Mutational analysis of a nanobody designed against TsaE

A glutamate on the N-terminal strand of TsaE stood out at the binding site, where three side chains of the starting nanobody converged on it. The target was the tRNA threonylcarbamoyladenosine biosynthesis protein TsaE from Actinomycetota, and the binder was a 112-residue VHH domain. All structures and binding effects reported here were computed, not measured.

Target sequence: MHLEILSESPGMTIELGKNFSKILTGGDIIIFSGELGGGKTTFISGLAGGLGVRENLSSPSFTILNQYQAGKLKLVHIDFYRLDGIDEFDNIGLDDHIYDSSSVICIEWGEKIQEYIKKDYLNICFNYIIEDGDSINKRIITFNSSNSYWDKKLAKLKKVLARVDIKYI

Starting nanobody sequence: EVQLVESGGGLVQAGGSLRLSCVASGISVRYRTQAWYRQPPGNERDWVATINSGGTFYADSVKGRFTVSRDNAKNTLYLQMNSLEPEDTATYYCWDTRYQIWGQGTLVTVSS

Folding the sequences together gives this model.
Amino acid sequence: MHLEILSESPGMTIELGKNFSKILTGGDIIIFSGELGGGKTTFISGLAGGLGVRENLSSPSFTILNQYQAGKLKLVHIDFYRLDGIDEFDNIGLDDHIYDSSSVICIEWGEKIQEYIKKDYLNICFNYIIEDGDSINKRIITFNSSNSYWDKKLAKLKKVLARVDIKYI
Amino acid sequence: EVQLVESGGGLVQAGGSLRLSCVASGISVRYRTQAWYRQPPGNERDWVATINSGGTFYADSVKGRFTVSRDNAKNTLYLQMNSLEPEDTATYYCWDTRYQIWGQGTLVTVSS
Repeated sequence: MHLEILSESPGMTIELGKNFSKILTGGDIIIFSGELGGGKTTFISGLAGGLGVRENLSSPSFTILNQYQAGKLKLVHIDFYRLDGIDEFDNIGLDDHIYDSSSVICIEWGEKIQEYIKKDYLNICFNYIIEDGDSINKRIITFNSSNSYWDKKLAKLKKVLARVDIKYI
Repeated sequence: EVQLVESGGGLVQAGGSLRLSCVASGISVRYRTQAWYRQPPGNERDWVATINSGGTFYADSVKGRFTVSRDNAKNTLYLQMNSLEPEDTATYYCWDTRYQIWGQGTLVTVSS
């Protein structure tokens, strides 16, 4: 499945993250890709708020991995921006988090390790939009899946977005 | 001017193969989110495949038969279509997310 949404502002990106959290369950893995400064952490902060995380969320570029309690769920936020190669994948103990059925896992720059993820995952990609007179606040956010598990969840997301009048292609 | 131009469509027998090309001008295809869609006669456009920095993604109806790729040096997006069936008959379009533009399309007809 492919969903494509124009986000007109950082505030809309946060709201999209919050609405997206409504379809999440424990064990879900989301890989965030796309352009630097494209809104990955902004979206994840909205997602965290929607799950009930009270802490301020920041990118774990230096800590690699942060964990947040979200009621019965645990939000695991990972940033692979500074990591290279397979050896660093093993060093962070990622398997312990991936196979934890109480965890929702958000991986920024996760395309670096996607071949080692043996569970179904969702890709969310962030791109700038270019128009005459460029809008620095606008982003295109795409949701992509090649598996039936996430296709079904994205069908639920379409219903959530329709209730809040968010257009998609 | 930013343009996308599809080519490589034609008439093919069921079970056959085609490779579609989408040549971009006025933009670079490197690291962009780009997609293939198709419009069967008398129907809406359906998503076929996406390529982005996170990888490649396919509709269930084409998974295992179609492969999306790109050549940055030629500024070209490709769709390799194998094991074609009559239901694959459609006009195929490429789409660029950043510029929000369509190509003009290329017709693929699959005969039984």

Residues were numbered sequentially along each chain, without an antibody numbering scheme. In the starting model, CDR3 met that glutamate, target Glu4, and the loop around target Ile130, while CDR2 lay across target His2, Asn123 and Asn144. Each trial introduced one mutation into the best design so far, termed the parent.

In trial 1, the CDR2 mutation Phe57→Leu sharply decreased predicted affinity relative to the parent. The binder's phenylalanine had rested against target Asn123, Asn144 and Ser145, and the leucine variant could not be placed reliably on the target. A smaller, branched side chain may have covered this polar surface less well than a flat ring.

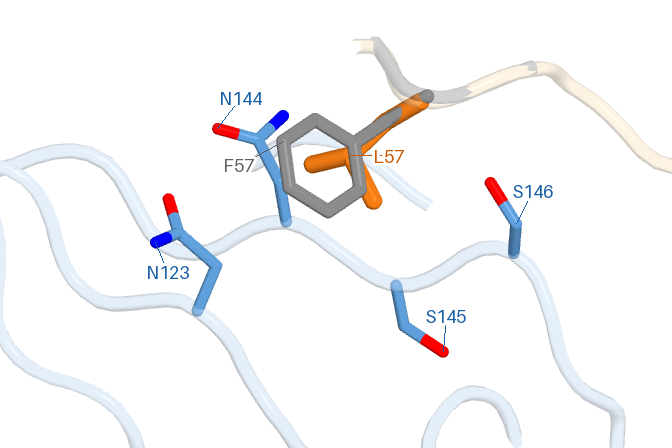
Phe57→Leu laid onto the parent's pose near target Asn123, Asn144 and Ser145, with the old side chain in gray, the new one in orange and target residues in blue. In every panel, a dashed line is a polar contact in that particular model; the text follows the consensus of the predictions, so the two can differ.

With Phe57→Trp in place in trial 2, the binder was predicted to roughly match the parent. Tryptophan kept all three contacts and also reached target Tyr121. The site thus appeared to accept a larger aromatic ring without rewarding it, and phenylalanine was retained.

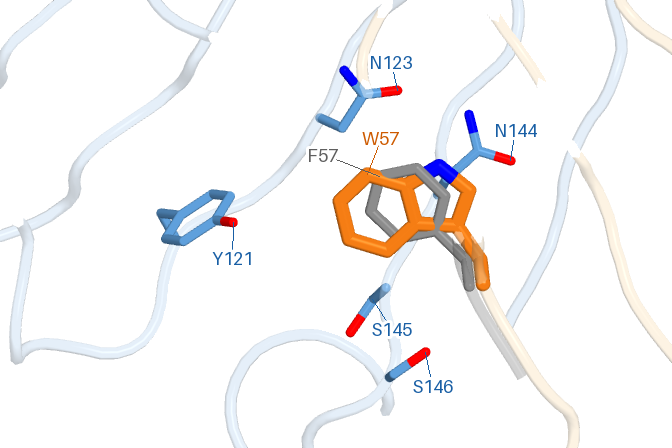
Phe57→Trp with target Tyr121, Asn123, Asn144 and Ser145.

In trial 3, modelled binding deteriorated greatly after Thr50→Asp in CDR2. The threonine had lain against target His2 and formed a hydrogen bond with it, whereas the variant's position was uncertain. Aspartate can accept hydrogen bonds, but it lacks threonine's hydroxyl and methyl groups, and either loss could have mattered.

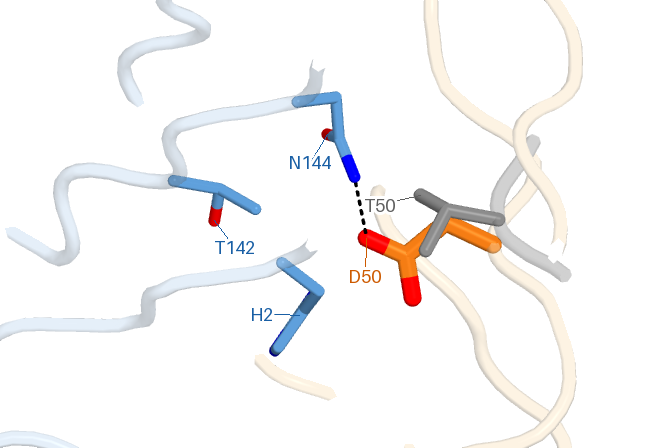
Thr50→Asp with target His2, Thr142 and Asn144.

Predicted binding was severely impaired by the CDR3 mutation Gln100→Met in trial 4. Glutamine had formed a hydrogen bond with target Glu4 and contacted Ile129. No dependable model of the complex emerged, possibly because methionine, although similar in length, offers a carboxylate no hydrogen-bond donor.

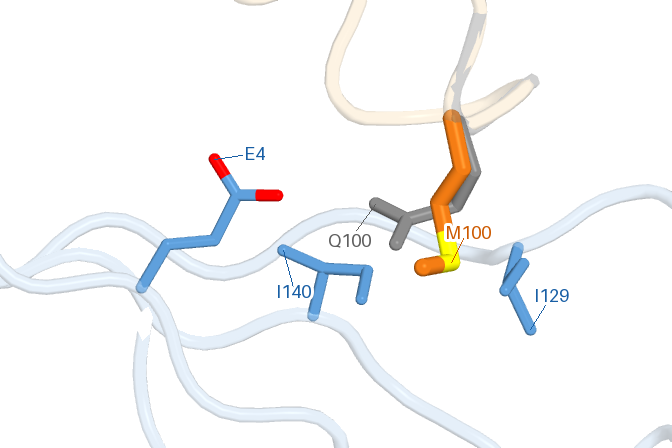
Gln100→Met superimposed on the parent's pose near target Glu4, Ile129 and Ile140.

Trial 5 placed Gly54→Arg in CDR2, and computed affinity fell far below the parent's. The glycine backbone had been hydrogen-bonded to target Gln114, and the variant had no well-defined binding mode. Arginine may have been too bulky where the loop ran so close to the target.

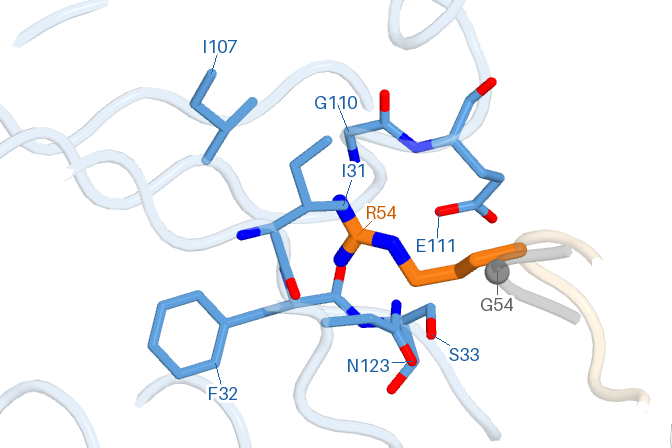
Gly54→Arg laid onto the parent's pose near target Ile31, Ser33, Glu111 and Asn123.

With Gly55→Thr at the next CDR2 position, the binder in trial 6 was expected to underperform the parent by a wide margin. The glycine had only grazed target Gln114, and the variant could not be positioned with confidence. So slight a contact did not explain the result, although a β-branched residue might have strained the loop.

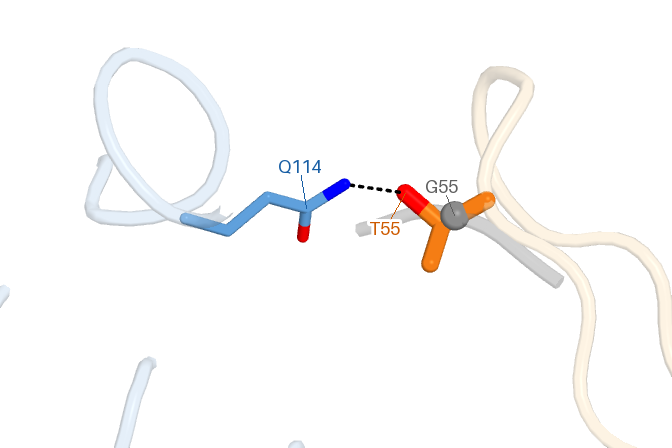
Gly55→Thr with target Gln114.

In trial 7, predicted binding improved after Gly55→Leu. Where glycine had hardly reached the target, leucine settled against Glu111 and Gln114 of a helix and Asn123 of a strand. Binder Asn52 gained a hydrogen bond to target Ser33, and binder Phe57 reached Tyr121. The hydrogen bonds from binder Ser53 to target Gly34 and from binder Gly54 to target Gln114 were lost. Leucine, which is longer than threonine and branches farther from the backbone, apparently filled enough space to outweigh these losses. This variant became the parent.

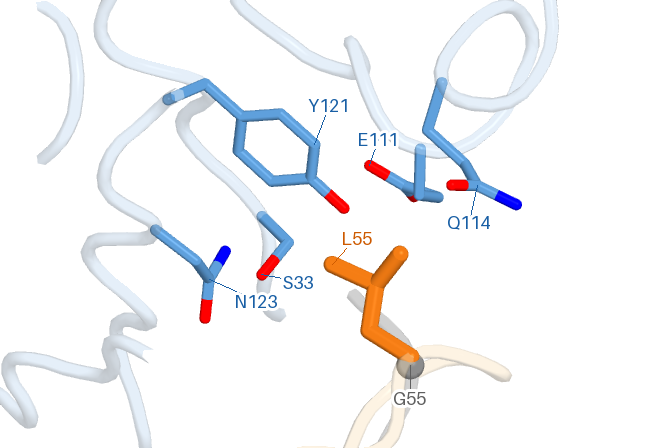
Gly55→Leu with target Ser33, Glu111, Gln114, Tyr121 and Asn123.

Modelled binding was essentially preserved under Gln100→Arg in trial 8. Glutamine's hydrogen bond to target Glu4 gave way to a contact between arginine and target Ile140, with no salt bridge, and binder Phe57 lost touch with Tyr121. The gains and losses seemed to cancel, and the parent was kept.

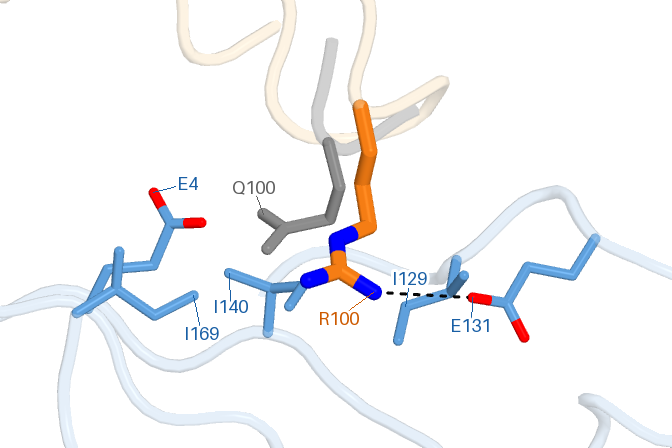
Gln100→Arg with target Glu4, Ile129, Glu131 and Ile140.

Trial 9 introduced Leu55→Ala, which greatly decreased predicted affinity relative to the parent. The variant gave no trustworthy model, and a methyl group was presumably too short to replace leucine against target Glu111, Gln114 and Asn123. Size was not the whole explanation, since glycine had supported a defined complex. Alanine and threonine may both have sacrificed glycine's flexibility without supplying leucine's reach.

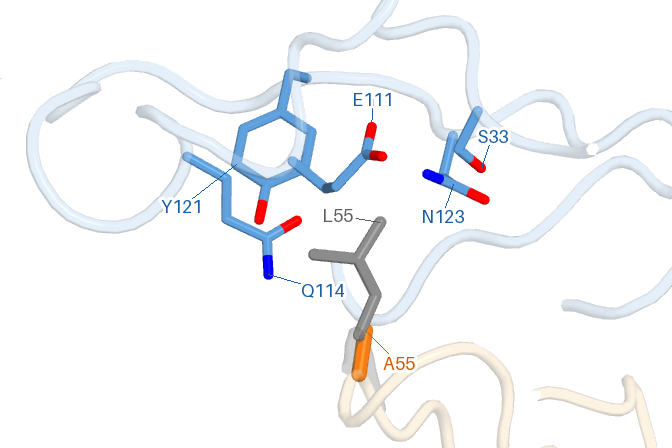
Leu55→Ala with target Glu111, Gln114 and Asn123.

With the CDR3 mutation Trp95→Met in trial 10, the binder was predicted to fall well short of the parent. Tryptophan had both lain against target Glu4 and formed a hydrogen bond with it. The variant's placement was unresolved, plausibly because methionine has neither the broad ring nor the indole NH.

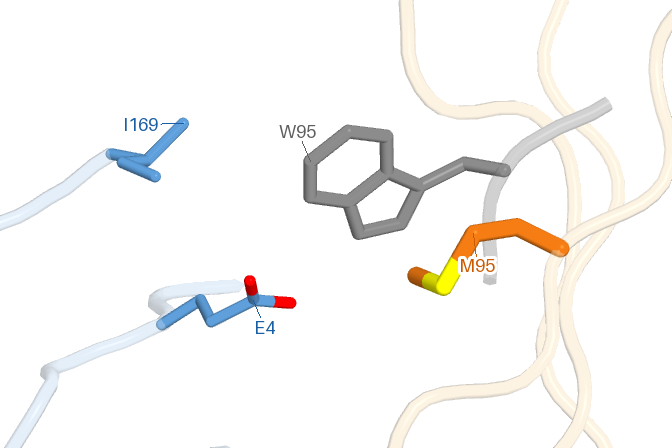
Trp95→Met with target Glu4 and Ile169.

In trial 11, computed binding deteriorated markedly after Phe57→Thr. The parent's ring had spanned target Tyr121, Asn123, Asn144 and Ser145, whereas the variant could not be located reliably. Threonine's polarity might have suited these neighbours, but it was probably too small to cover them.

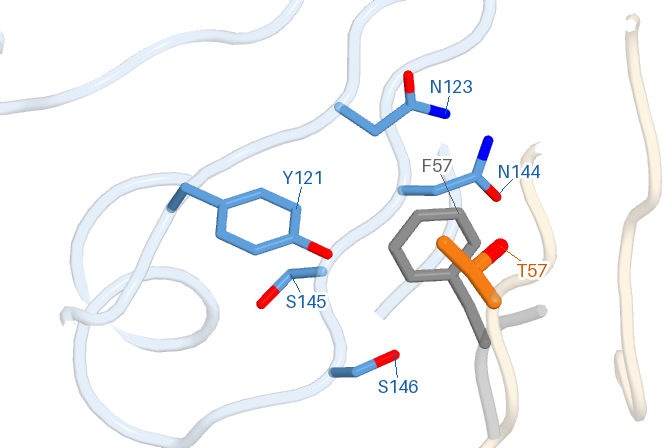
Phe57→Thr with target Tyr121, Asn123, Asn144 and Ser145.

Predicted binding was heavily impaired under Phe57→Arg in trial 12. No credible arrangement replaced the ring's contacts with the same four target residues. Length alone therefore seemed insufficient, and the substitutions at this position together pointed to a preference for an aromatic side chain.

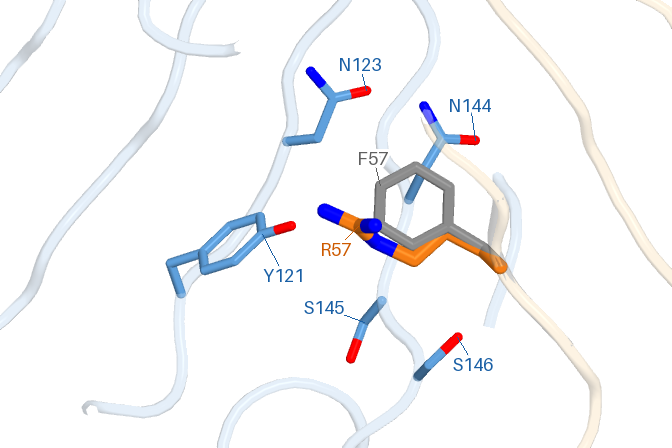
Phe57→Arg superimposed on the parent's pose near target Tyr121, Asn123, Asn144 and Ser145.

Trial 13 repeated Gln100→Met on the Leu55 parent, and predicted affinity dropped steeply. Glutamine's hydrogen bond to target Glu4 was removed, and the variant's binding mode was again uncertain. Arginine had been tolerated without that bond, so the preference may have been for a polar group near the glutamate more than for one particular interaction.

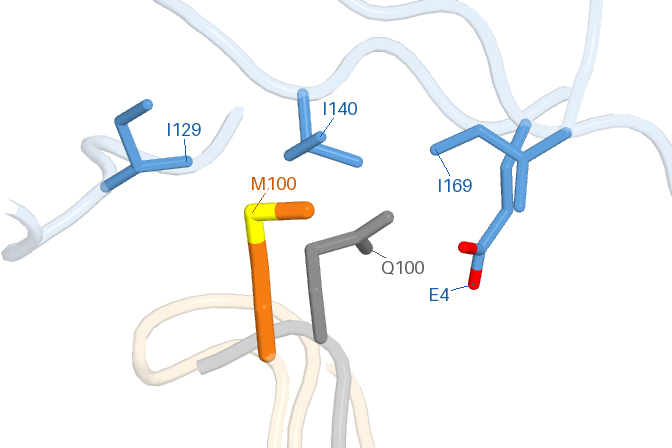
Gln100→Met with target Glu4, Ile129 and Ile140.

With Thr33→Asn in CDR1, the binder in trial 14 was predicted to outbind the parent by a large margin. Threonine had formed one hydrogen bond, to target Asn127. Asparagine kept it, added another to Thr142 and lay against Cys125. Binder Tyr31 gained a contact with target Glu35 and a backbone hydrogen bond to Asn127, and framework Tyr37 formed a hydrogen bond with target His2. Binder Thr50 no longer rested on His2, and binder Thr97 lost its contacts with Glu4. The amide, able both to donate and to accept hydrogen bonds, probably suited the polar face of these strands. This variant became the parent.

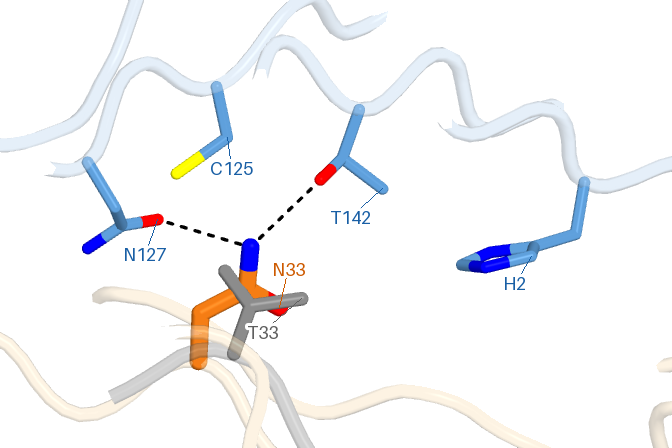
Thr33→Asn with target His2, Cys125, Asn127 and Thr142.

In trial 15, modelled binding deteriorated sharply after Thr50→Asn. In this parent, threonine formed hydrogen bonds with target His2 and Asn144 and lay against the latter. The variant could not be modelled convincingly on the target. Because neutral asparagine fared poorly, as aspartate had, threonine's compact shape or hydroxyl seemed more relevant than charge.

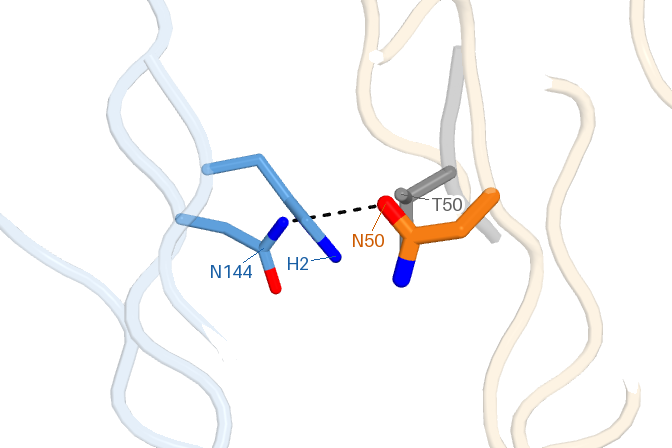
Thr50→Asn with target His2 and Asn144.

Expected binding was greatly impaired under the CDR2 mutation Asn52→Leu in trial 16. Asparagine had formed hydrogen bonds with target Ser33 and Asn123 while touching Cys125, and the variant's position remained in doubt. Leucine is similar in shape but nonpolar, so it would probably have left both polar partners unsatisfied.

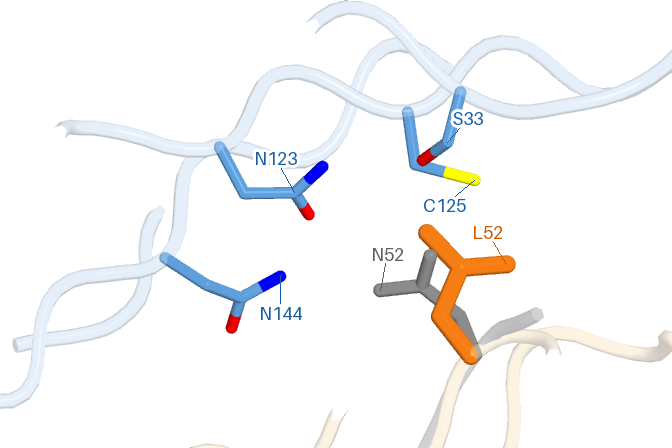
Asn52→Leu laid onto the parent's pose near target Ser33, Asn123 and Cys125.

Trial 17 applied Gln100→Arg to the parent carrying Asn33 and Leu55, and predicted affinity increased. Arginine kept glutamine's contact with target Ile140 and replaced the hydrogen bond to Glu4 with a salt bridge. Binder Tyr31 also gained a contact with target Gly34. The same mutation had formed no salt bridge and brought no benefit in trial 8, which suggested that Asn33 had shifted the interface enough for the charges to pair. This variant became the parent.

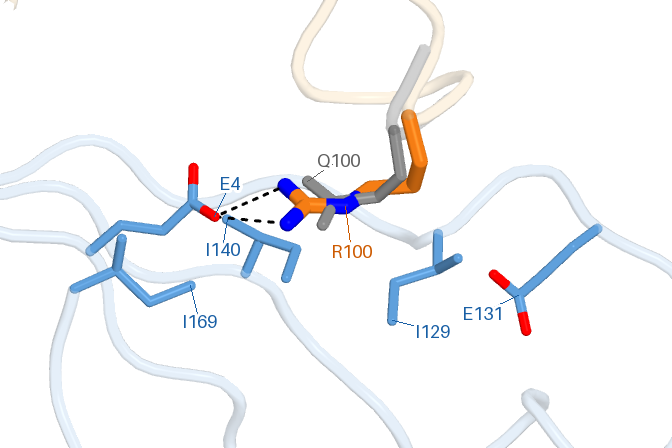
Gln100→Arg on the Asn33 parent, with target Glu4, Ile129, Glu131 and Ile140.

With Thr56→Gly in CDR2, the binder in trial 18 was predicted to perform far worse than the parent. Both residues made only marginal contact with target Ser146, so direct interactions did not account for the result. Binder Thr50 gained a hydrogen bond to target His2, but binder Tyr31 lost its contacts with Gly34 and Trp109, and binder Arg98 lost its contact with Asn127. Glycine may have loosened the loop between Leu55 and Phe57, and the mutation was not kept.

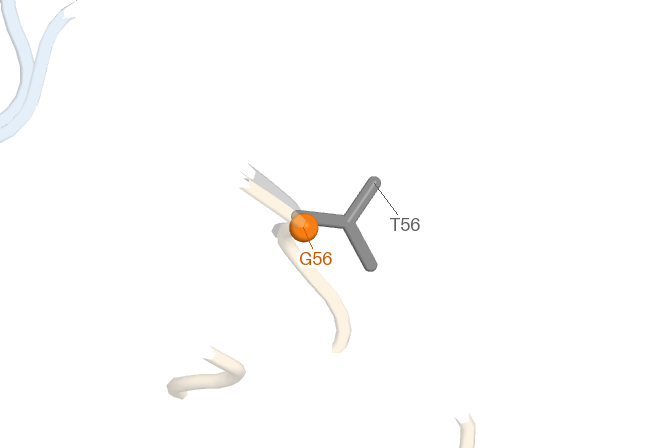
Thr56→Gly, with no target residue close enough to be drawn.

The best design overall came from trial 17 and carried Thr33→Asn, Gly55→Leu and Gln100→Arg. Its interface was modelled with confidence, and its predicted binding was far better than that of the starting nanobody.

Final nanobody sequence: EVQLVESGGGLVQAGGSLRLSCVASGISVRYRNQAWYRQPPGNERDWVATINSGLTFYADSVKGRFTVSRDNAKNTLYLQMNSLEPEDTATYYCWDTRYRIWGQGTLVTVSS

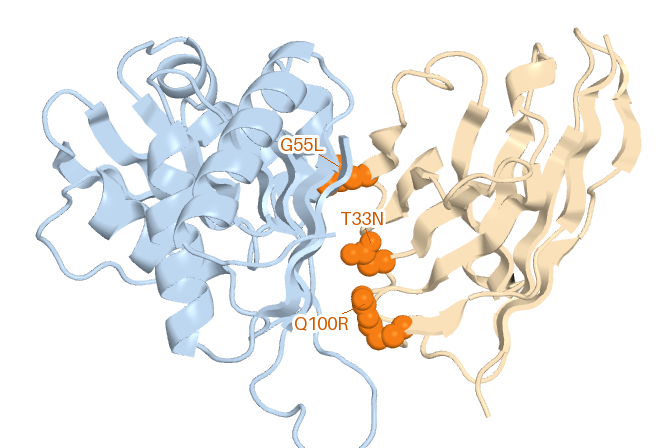
The whole final complex, with the target in pale blue, the binder in pale orange and the side chains that differ from the start as orange spheres.

For this target, the predictions favored amides at binder positions 33 and 52, forming hydrogen bonds with target Asn127 and Thr142 and with Ser33 and Asn123, respectively. They favored leucine at binder position 55, against target Glu111, Gln114 and Asn123, and an aromatic ring at position 57, over target Tyr121, Asn123, Asn144 and Ser145. Arginine was preferred at binder position 100, opposite target Glu4, once Asn33 was present. Binder Tyr31 and Arg98 also contributed contacts around target Glu35, but neither was varied.

The predictions also favored retaining binder Thr50, Gly54, Thr56 and Trp95, although none was among the final model's main contacts. They disfavored non-aromatic residues at binder position 57, alanine or threonine at 55, and nonpolar replacements for the hydrogen-bonding side chains at 52, 95 and 100. Most of these unfavorable variants could not be placed reliably on the target, so the reasons for their predicted losses remained inferences.